An arginine sits between a histidine and a second arginine along one helix of this target, a DUF4258 domain-containing protein from Bacillales. The site continues across hydrophobic strand residues to another helix. A script tried mutations in a 93-residue minibinder, each step starting from the best design so far, the incumbent. All structures and binding effects were computed, and none was measured.

Target: MVKNPGVKVDWSNVSDHGMQRLEQRGVSEAEVNSWVKNGKALEQNGGSKWLYVTKQGAAVVAKDGTLVTVIPAANYDANMWSTVTRLFGSK

Starting binder: SNAMTVDEVKAQVAKDMKKQFGVSPKDMAKFIKKFKKENAKDVKKAEKAEKKGKYDDANEMDLAEVATRLQFLVLSAAPTSKKYKKQFAKWNQ

Predicted starting complex, target first:
């Protein structure tokens, strides 16, 4: 099942490495929250983690709300761009 | 307990894609082979960290990105094939 599970990021529980990745990649908490709310969800690790993908960026969040990583659109590879273009179009 | 290796991450993605979309193990093996060729630098970085015994959250972040890139390699190809198009239609909703 690939429906959005409704998980929210627990911003009180973001590691030092998680905060460094956000700063390094220029991603705000508000942007991540938007991607998680609006993104297409994909199960990772048997459901212990969920990937949320939008045209603007993607986040991986554990089911307990722990932010695992962020991938802004500037860091998408060709496969990610091909997929998000198909899902969301150029419009 | 220890963090997953890169090979364990690839195997888990194969299980996830089979469970969620019915992607056959044979097709996943082909996708994993293509992934290794396309993503050698990122895979080598994660493998170096695991060989050094670094099992912190930075390593988990890198492994989740390996998983993500493999998933999108599959998602860039399988959903437009006649074999899998119907299985992925719900994800496109």
């Amino acid at each position: 099942m690939v429906k959005n599970p409704g998980v929210k990021v627990d911003w009180s529980n973001v590691s030092d490495h998680g905060m460094q990745r956000l700063e390094q990649r220029g991603v705000s908490e508000a942007e991540v929250n938007s991607w998680v709310k609006n993104g297409k969800a994909l199960e990772q690790n048997g459901g212990s983690k969920w990937l949320y993908v939008t045209k603007q960026g993607a986040a991986v969040v554990a089911k307990d709300g722990t932010l695992v990583t962020v991938i802004p659109a500037a860091n998408y590879d060709a496969n990610m761009w091909s997929t998000v273009t198909r899902l969301f179009g150029s419009k | 307990s220890n963090a997953m290796t890169v090979d364990e991450v690839k195997a888990q993605v194969a299980k996830d894609m089979k469970k969620q979309f019915g992607v056959s193990p044979k097709d996943m093996a082909k996708f994993i082979k293509k992934f290794k060729k396309e993503n050698a630098k990122d895979v080598k970085k994660a493998e170096k960290a695991e060989k050094k015994g670094k099992y912190d959250d930075a390593n988990e972040m890198d492994l989740a990105e390996v998983a993500t890139r493999l998933q999108f390699l599959v998602l860039s190809a399988a959903p437009t094939s006649k074999k899998y198009k119907k299985q992925f239609a719900k994800w496109n909703q």

The first step was E60V, Q71E and S76E, which increased the binder's predicted affinity. In helix 3, E76 hydrogen-bonded to target S82 and T83, plausibly helped by its longer reach, while E71 lost a bond to the target's E43 backbone. Loop residue V60 traded a salt bridge with target K49 for a backbone bond to target R21, and binder Y55 settled against target H17 and R21. All three mutations were carried forward.

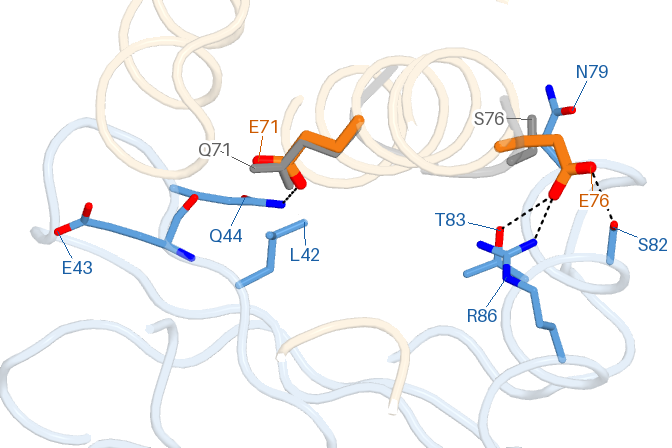
Q71E and S76E near target Q44, S82 and T83, with old side chains gray, new ones orange and target residues blue. Only one of the repeated predictions is pictured each time, with dashes for its possible hydrogen bonds; the text follows the consensus of the predictions, so the two can differ.

The short version for T68A, E71Q and F72M, all in helix 3: better predicted binding. Q71 regained the bond to the target's E43 backbone. A68 kept only target L51, while flexible M72 lay against target L42, V53, M80 and T83, perhaps fitting that largely nonpolar patch better than a rigid ring. This became the incumbent.

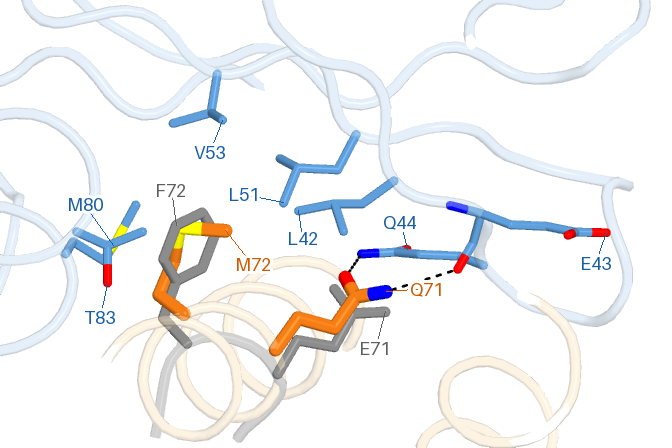
F72M and E71Q among target L42, E43, V53 and M80.

After K19H, F21L and E65L, modelled affinity was much lower. Helix 3's E65 had salt-bridged target R21 and R25, whereas leucine kept only the packing on target I71. In helix 1, H19 reduced a salt bridge with target E43 to a hydrogen bond, and L21 left target L42. Losing charge pairs probably hurt.

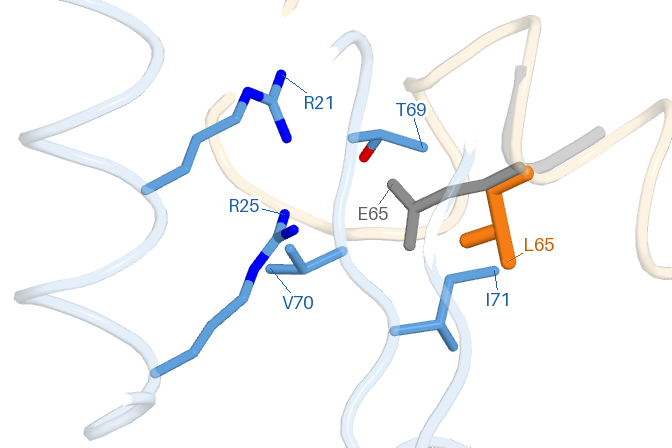
E65L beside target R21, R25 and I71.

Summary for K19Q, D57E and R69I: a large predicted setback. The binder's salt bridges from K19 to target E43 and from R69 to target D77 vanished. None of the new side chains held a steady contact, and the binder shifted on the target.

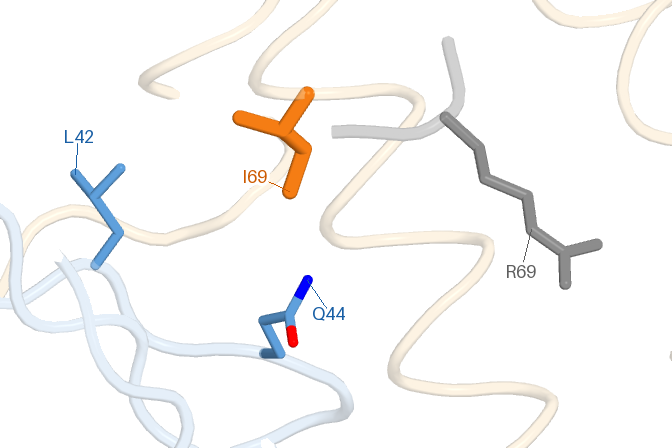
R69I with target L42 and Q44, the old binder laid onto the new pose.

With D56L, V60E and L75W, computed binding suffered badly. W75 in helix 3 added contacts with target R86 and L87, but the binder's loop lost its backbone bonds from positions 55, 56 and 60 to target Q20, Q24 and R21. The loosened loop may have outweighed the extra packing.

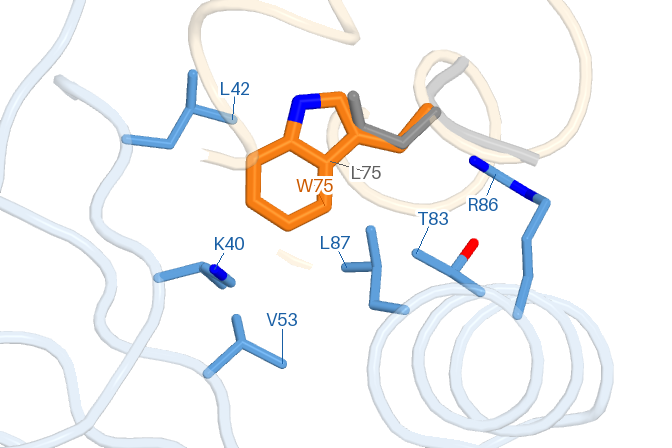
L75W near target L42, T83, R86 and L87.

The variant with D56A, M72N and L73F showed a predicted affinity loss. N72 hydrogen-bonded to target T83 but gave up target L42 and V53, as might be expected of a short polar group on a greasy patch. A56 and F73 only grazed target Q24 and N79, respectively.

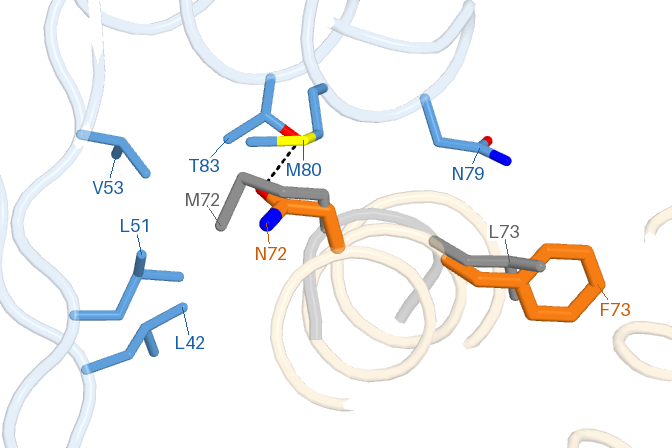
M72N and L73F near target L42, V53, N79 and T83.

Together, V60I, A68V and E76F sharply decreased predicted affinity. F76 still lay on target S82 and R86, but could not reproduce glutamate's hydrogen bond to the former or salt bridge to the latter. I60 lost target R21, and V68's added packing on target I71 and M80 did not rescue the design.

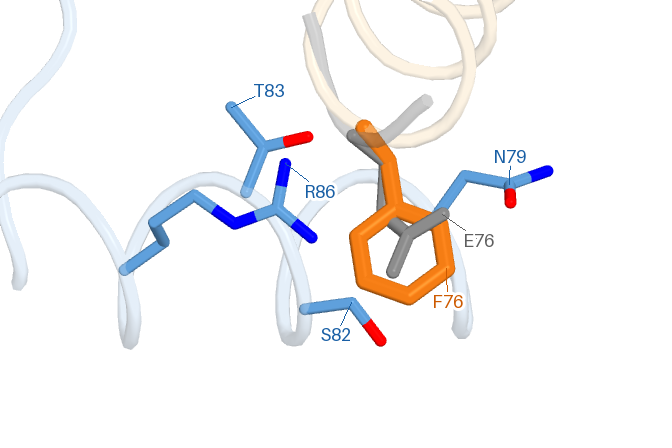
E76F beside target S82, T83 and R86.

For A58I, R69Q and Q71E, the short version was much worse modelled binding. Q69 lost the salt bridge to target D77, and loop residue I58 left target Q24 and R25. E71 again dropped the bond to the target's E43 backbone, though it had been part of the first step's gain, so the other losses may have mattered more.

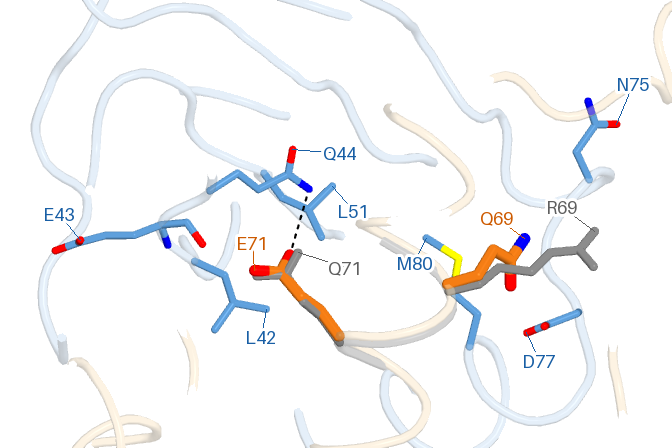
Q71E and R69Q near target E43, Q44 and D77.

After Y55E, N92D and Q93W, predicted affinity was lower. E55 hydrogen-bonded to target H17 but lacked the ring's packing on target R21. At the binder's C-terminal end, D92 lost its bonds to target K40, and W93 found no lasting partner.

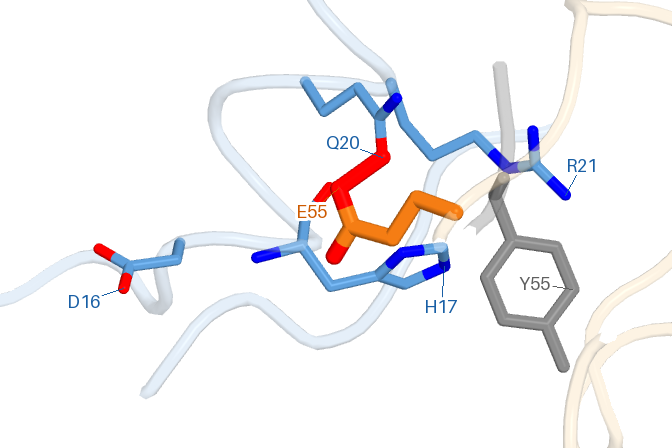
Y55E near target H17, Q20 and R21.

E38L, A67V and R69M amounted to a large computed setback. Helix 2 lost its hydrogen bond from E38 to target N79. V67 and M69 packed on target Q44 and M80, respectively, apparently a poor exchange for that bond and the salt bridge to target D77.

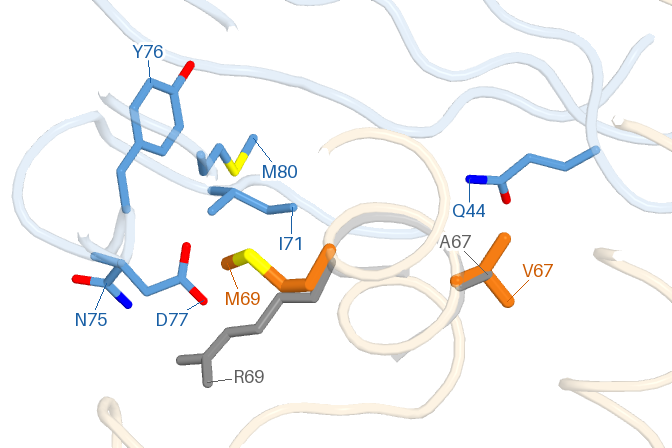
R69M and A67V near target Q44, D77 and M80.

As for D56Y, D62Q and A68L, predicted binding suffered greatly. Loop residue D62 had hydrogen-bonded to target H17 and T69 and salt-bridged target R21, whereas neutral Q62 merely brushed the arginine. Y56 lost target Q24. L68, like valine before it, reached target I71 and M80 with no net benefit.

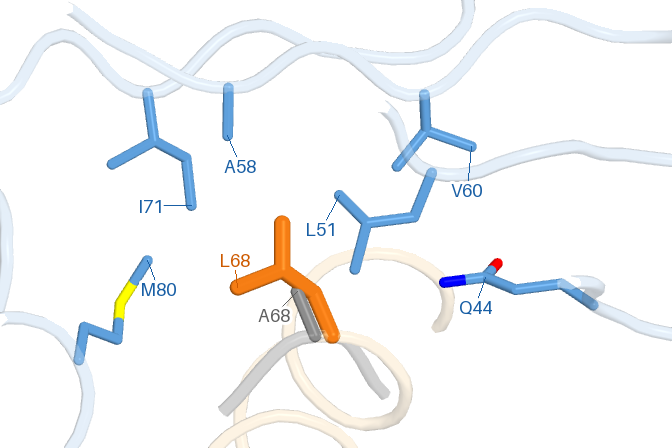
A68L among target L51, I71 and M80.

The D56Y, Q71M and L75I variant gave roughly unchanged predicted affinity, so the incumbent stayed. This time Y56 kept the backbone bond to target Q24, suggesting tyrosine alone did not explain the previous drop. M71 packed on target L42 and Q44 without glutamine's hydrogen bonds, and I75 preserved leucine's packing on target L42 and T83.

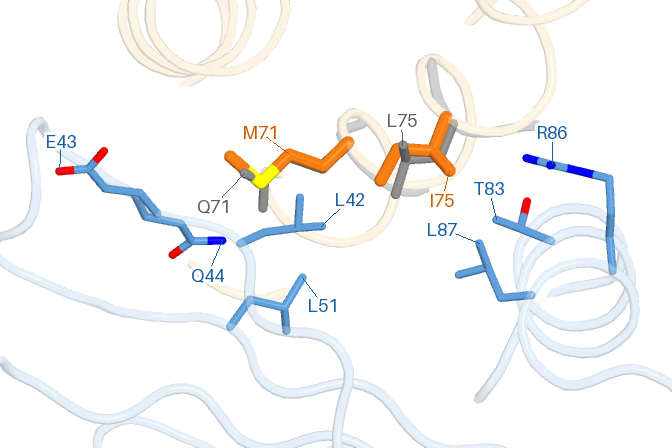
Q71M and L75I near target L42, Q44 and T83.

Introducing A58L, A67H and L75F greatly decreased modelled affinity. L58 kept alanine's contacts, H67 packed on target Q44, and F75 exchanged target T83 for a backbone bond to target R86. Helix 1 lost some contacts with target E43, but these changes did not clearly explain so large a drop.

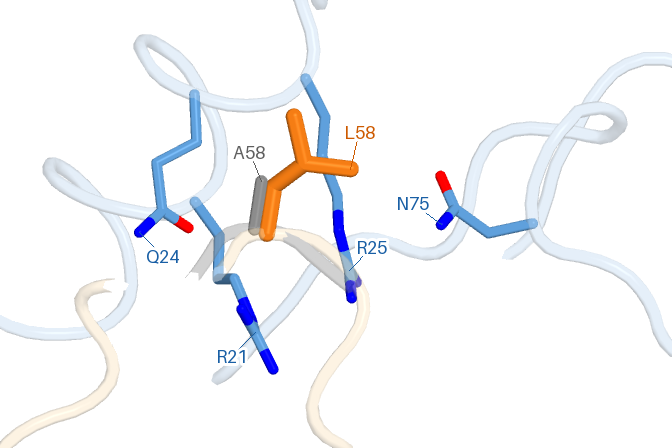
A58L beside target Q24 and R25.

In short, Q20V, V60E and Q93W meant much worse predicted binding. Binder Q20 had hydrogen-bonded to the backbone of target A41 and E43, which valine's side chain cannot do. E60 recovered the salt bridge to target K49 but lost the bond to target R21, and W93 hardly reached target K40.

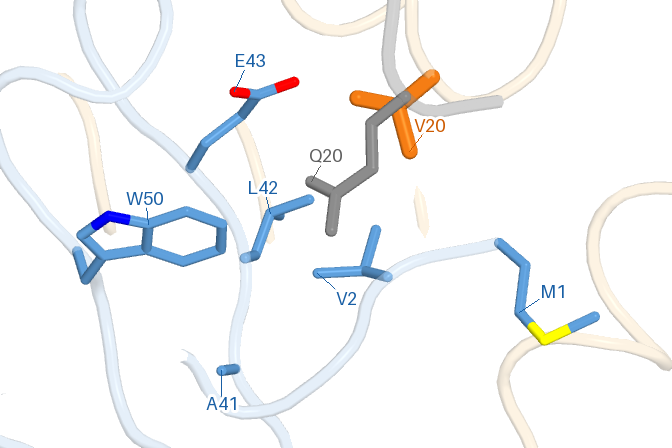
Q20V near target V2, A41 and E43.

After V60L, A64K and E65A, computed affinity was far lower. A65 lost the salt bridges to target R21 and R25, while K64 brought positive charge into that already basic region and lost a backbone bond to target Q44. L60 moved from target R21 to target N75.

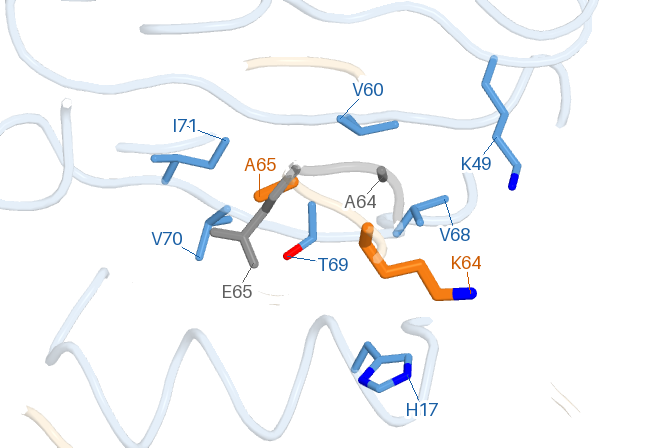
A64K and E65A near target V68, T69 and I71.

Reverting to starting residues with V60E, M72F and E76S was a large predicted setback. E60 swapped target R21 for target K49, F72 lost target L42, and S76 could not salt-bridge target R86. That supported the earlier mutations as a group, without singling one out.

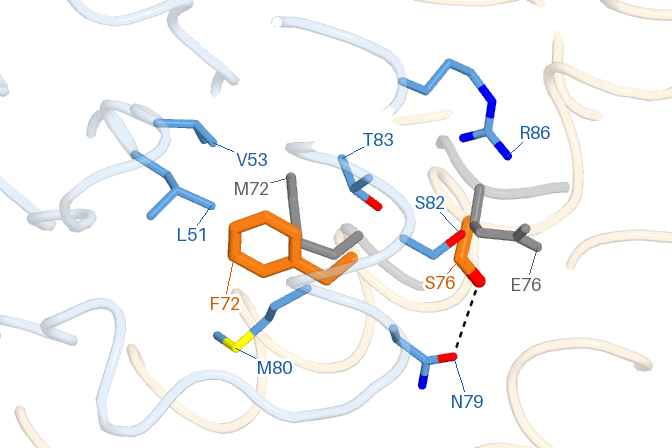
M72F and E76S near target V53, N79, T83 and R86.

With D16E, Y55V and A58H, modelled binding suffered. E16 in helix 1 kept its bonds to the backbone of target N45 and G46, V55 lost backbone bonds to target Q20 and Q24, and H58 added one to target N75. With so much retained, the cause was unclear.

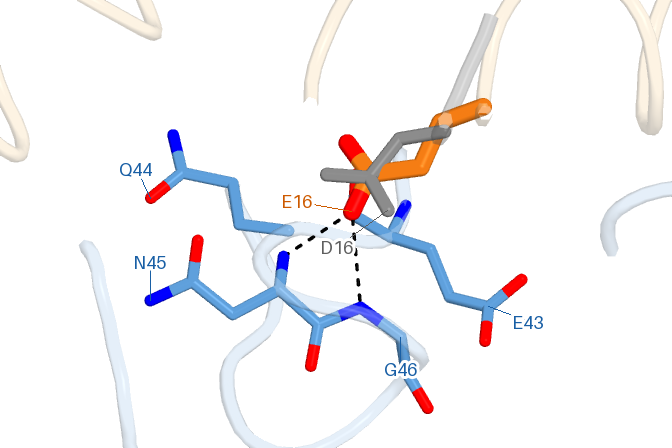
D16E beside target Q44, N45 and G46.

The Q20H, D56G and Q71Y variant brought a predicted affinity loss. H20 kept the bond to the target's E43 backbone but not to target A41, G56 left target Q24, and Y71 packed without hydrogen bonding. Together they may have stripped away too many polar contacts.

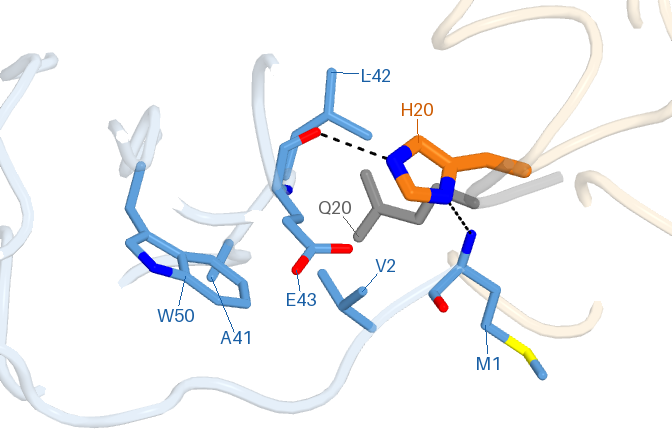
Q20H near target A41, L42 and E43.

D57E, V60E and Q93S decreased predicted affinity. E60 made backbone bonds to target R21 and R25, S93 bonded to target K3, and E57 made no stable contact. Binder A64 lost its bond to target Q44, but otherwise the contacts offered little explanation.

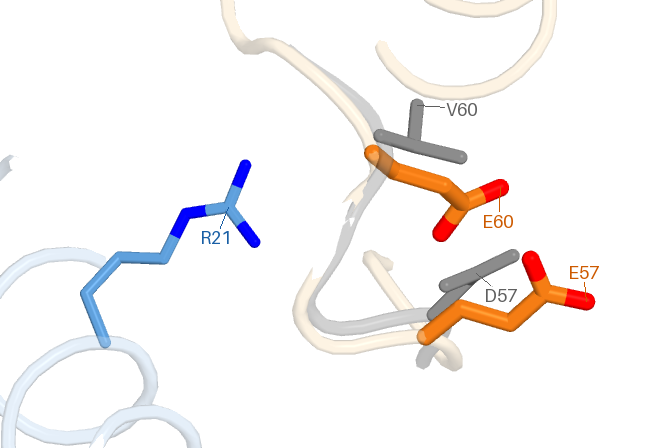
V60E and D57E near target R21.

The best design was therefore the one from the second step, carrying E60V, T68A, F72M and S76E. It had a confidently modelled interface and far better predicted binding than the start.

Final binder: SNAMTVDEVKAQVAKDMKKQFGVSPKDMAKFIKKFKKENAKDVKKAEKAEKKGKYDDANVMDLAEVAARLQMLVLEAAPTSKKYKKQFAKWNQ

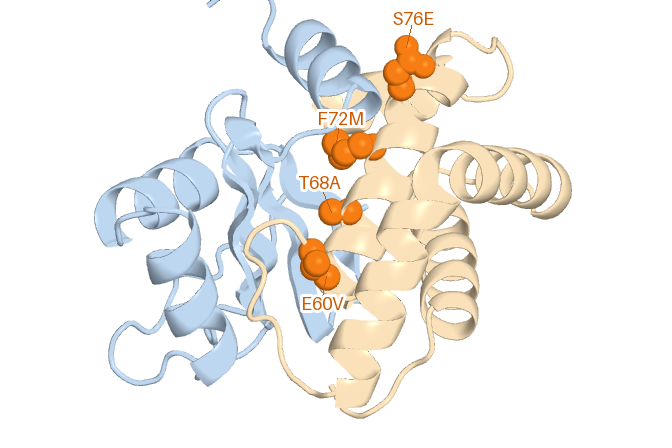
The final complex, target pale blue and binder pale orange, with side chains that differ from the start as orange spheres.

Since mutations always came in groups, the preferences at each position are inferences. The predictions favor matched charges: binder D62 and E65 against target R21 and R25, E76 against target R86, and K19 and R69 against target E43 and D77. Every step that removed one of these charges fared much worse.

Between them, the predictions favor methionine at binder position 72 and leucine or isoleucine at 75 over the patch around target L42 and T83, with small alanine at 68. Binder Q20 and Q71 hydrogen-bonded to the target's strand backbone, although methionine at 71 was tolerated in one combination. Binder Y55 and V60 accompanied a loop well seated on the target's R21 helix. W91, never varied, packed on target L42 and L87.

The predictions argue against trading salt bridges for hydrophobic contact, enlarging binder position 68, putting aromatics at 75, a short polar residue at 72 or glutamate at 60, and pulling the loop away from target R21 and Q24.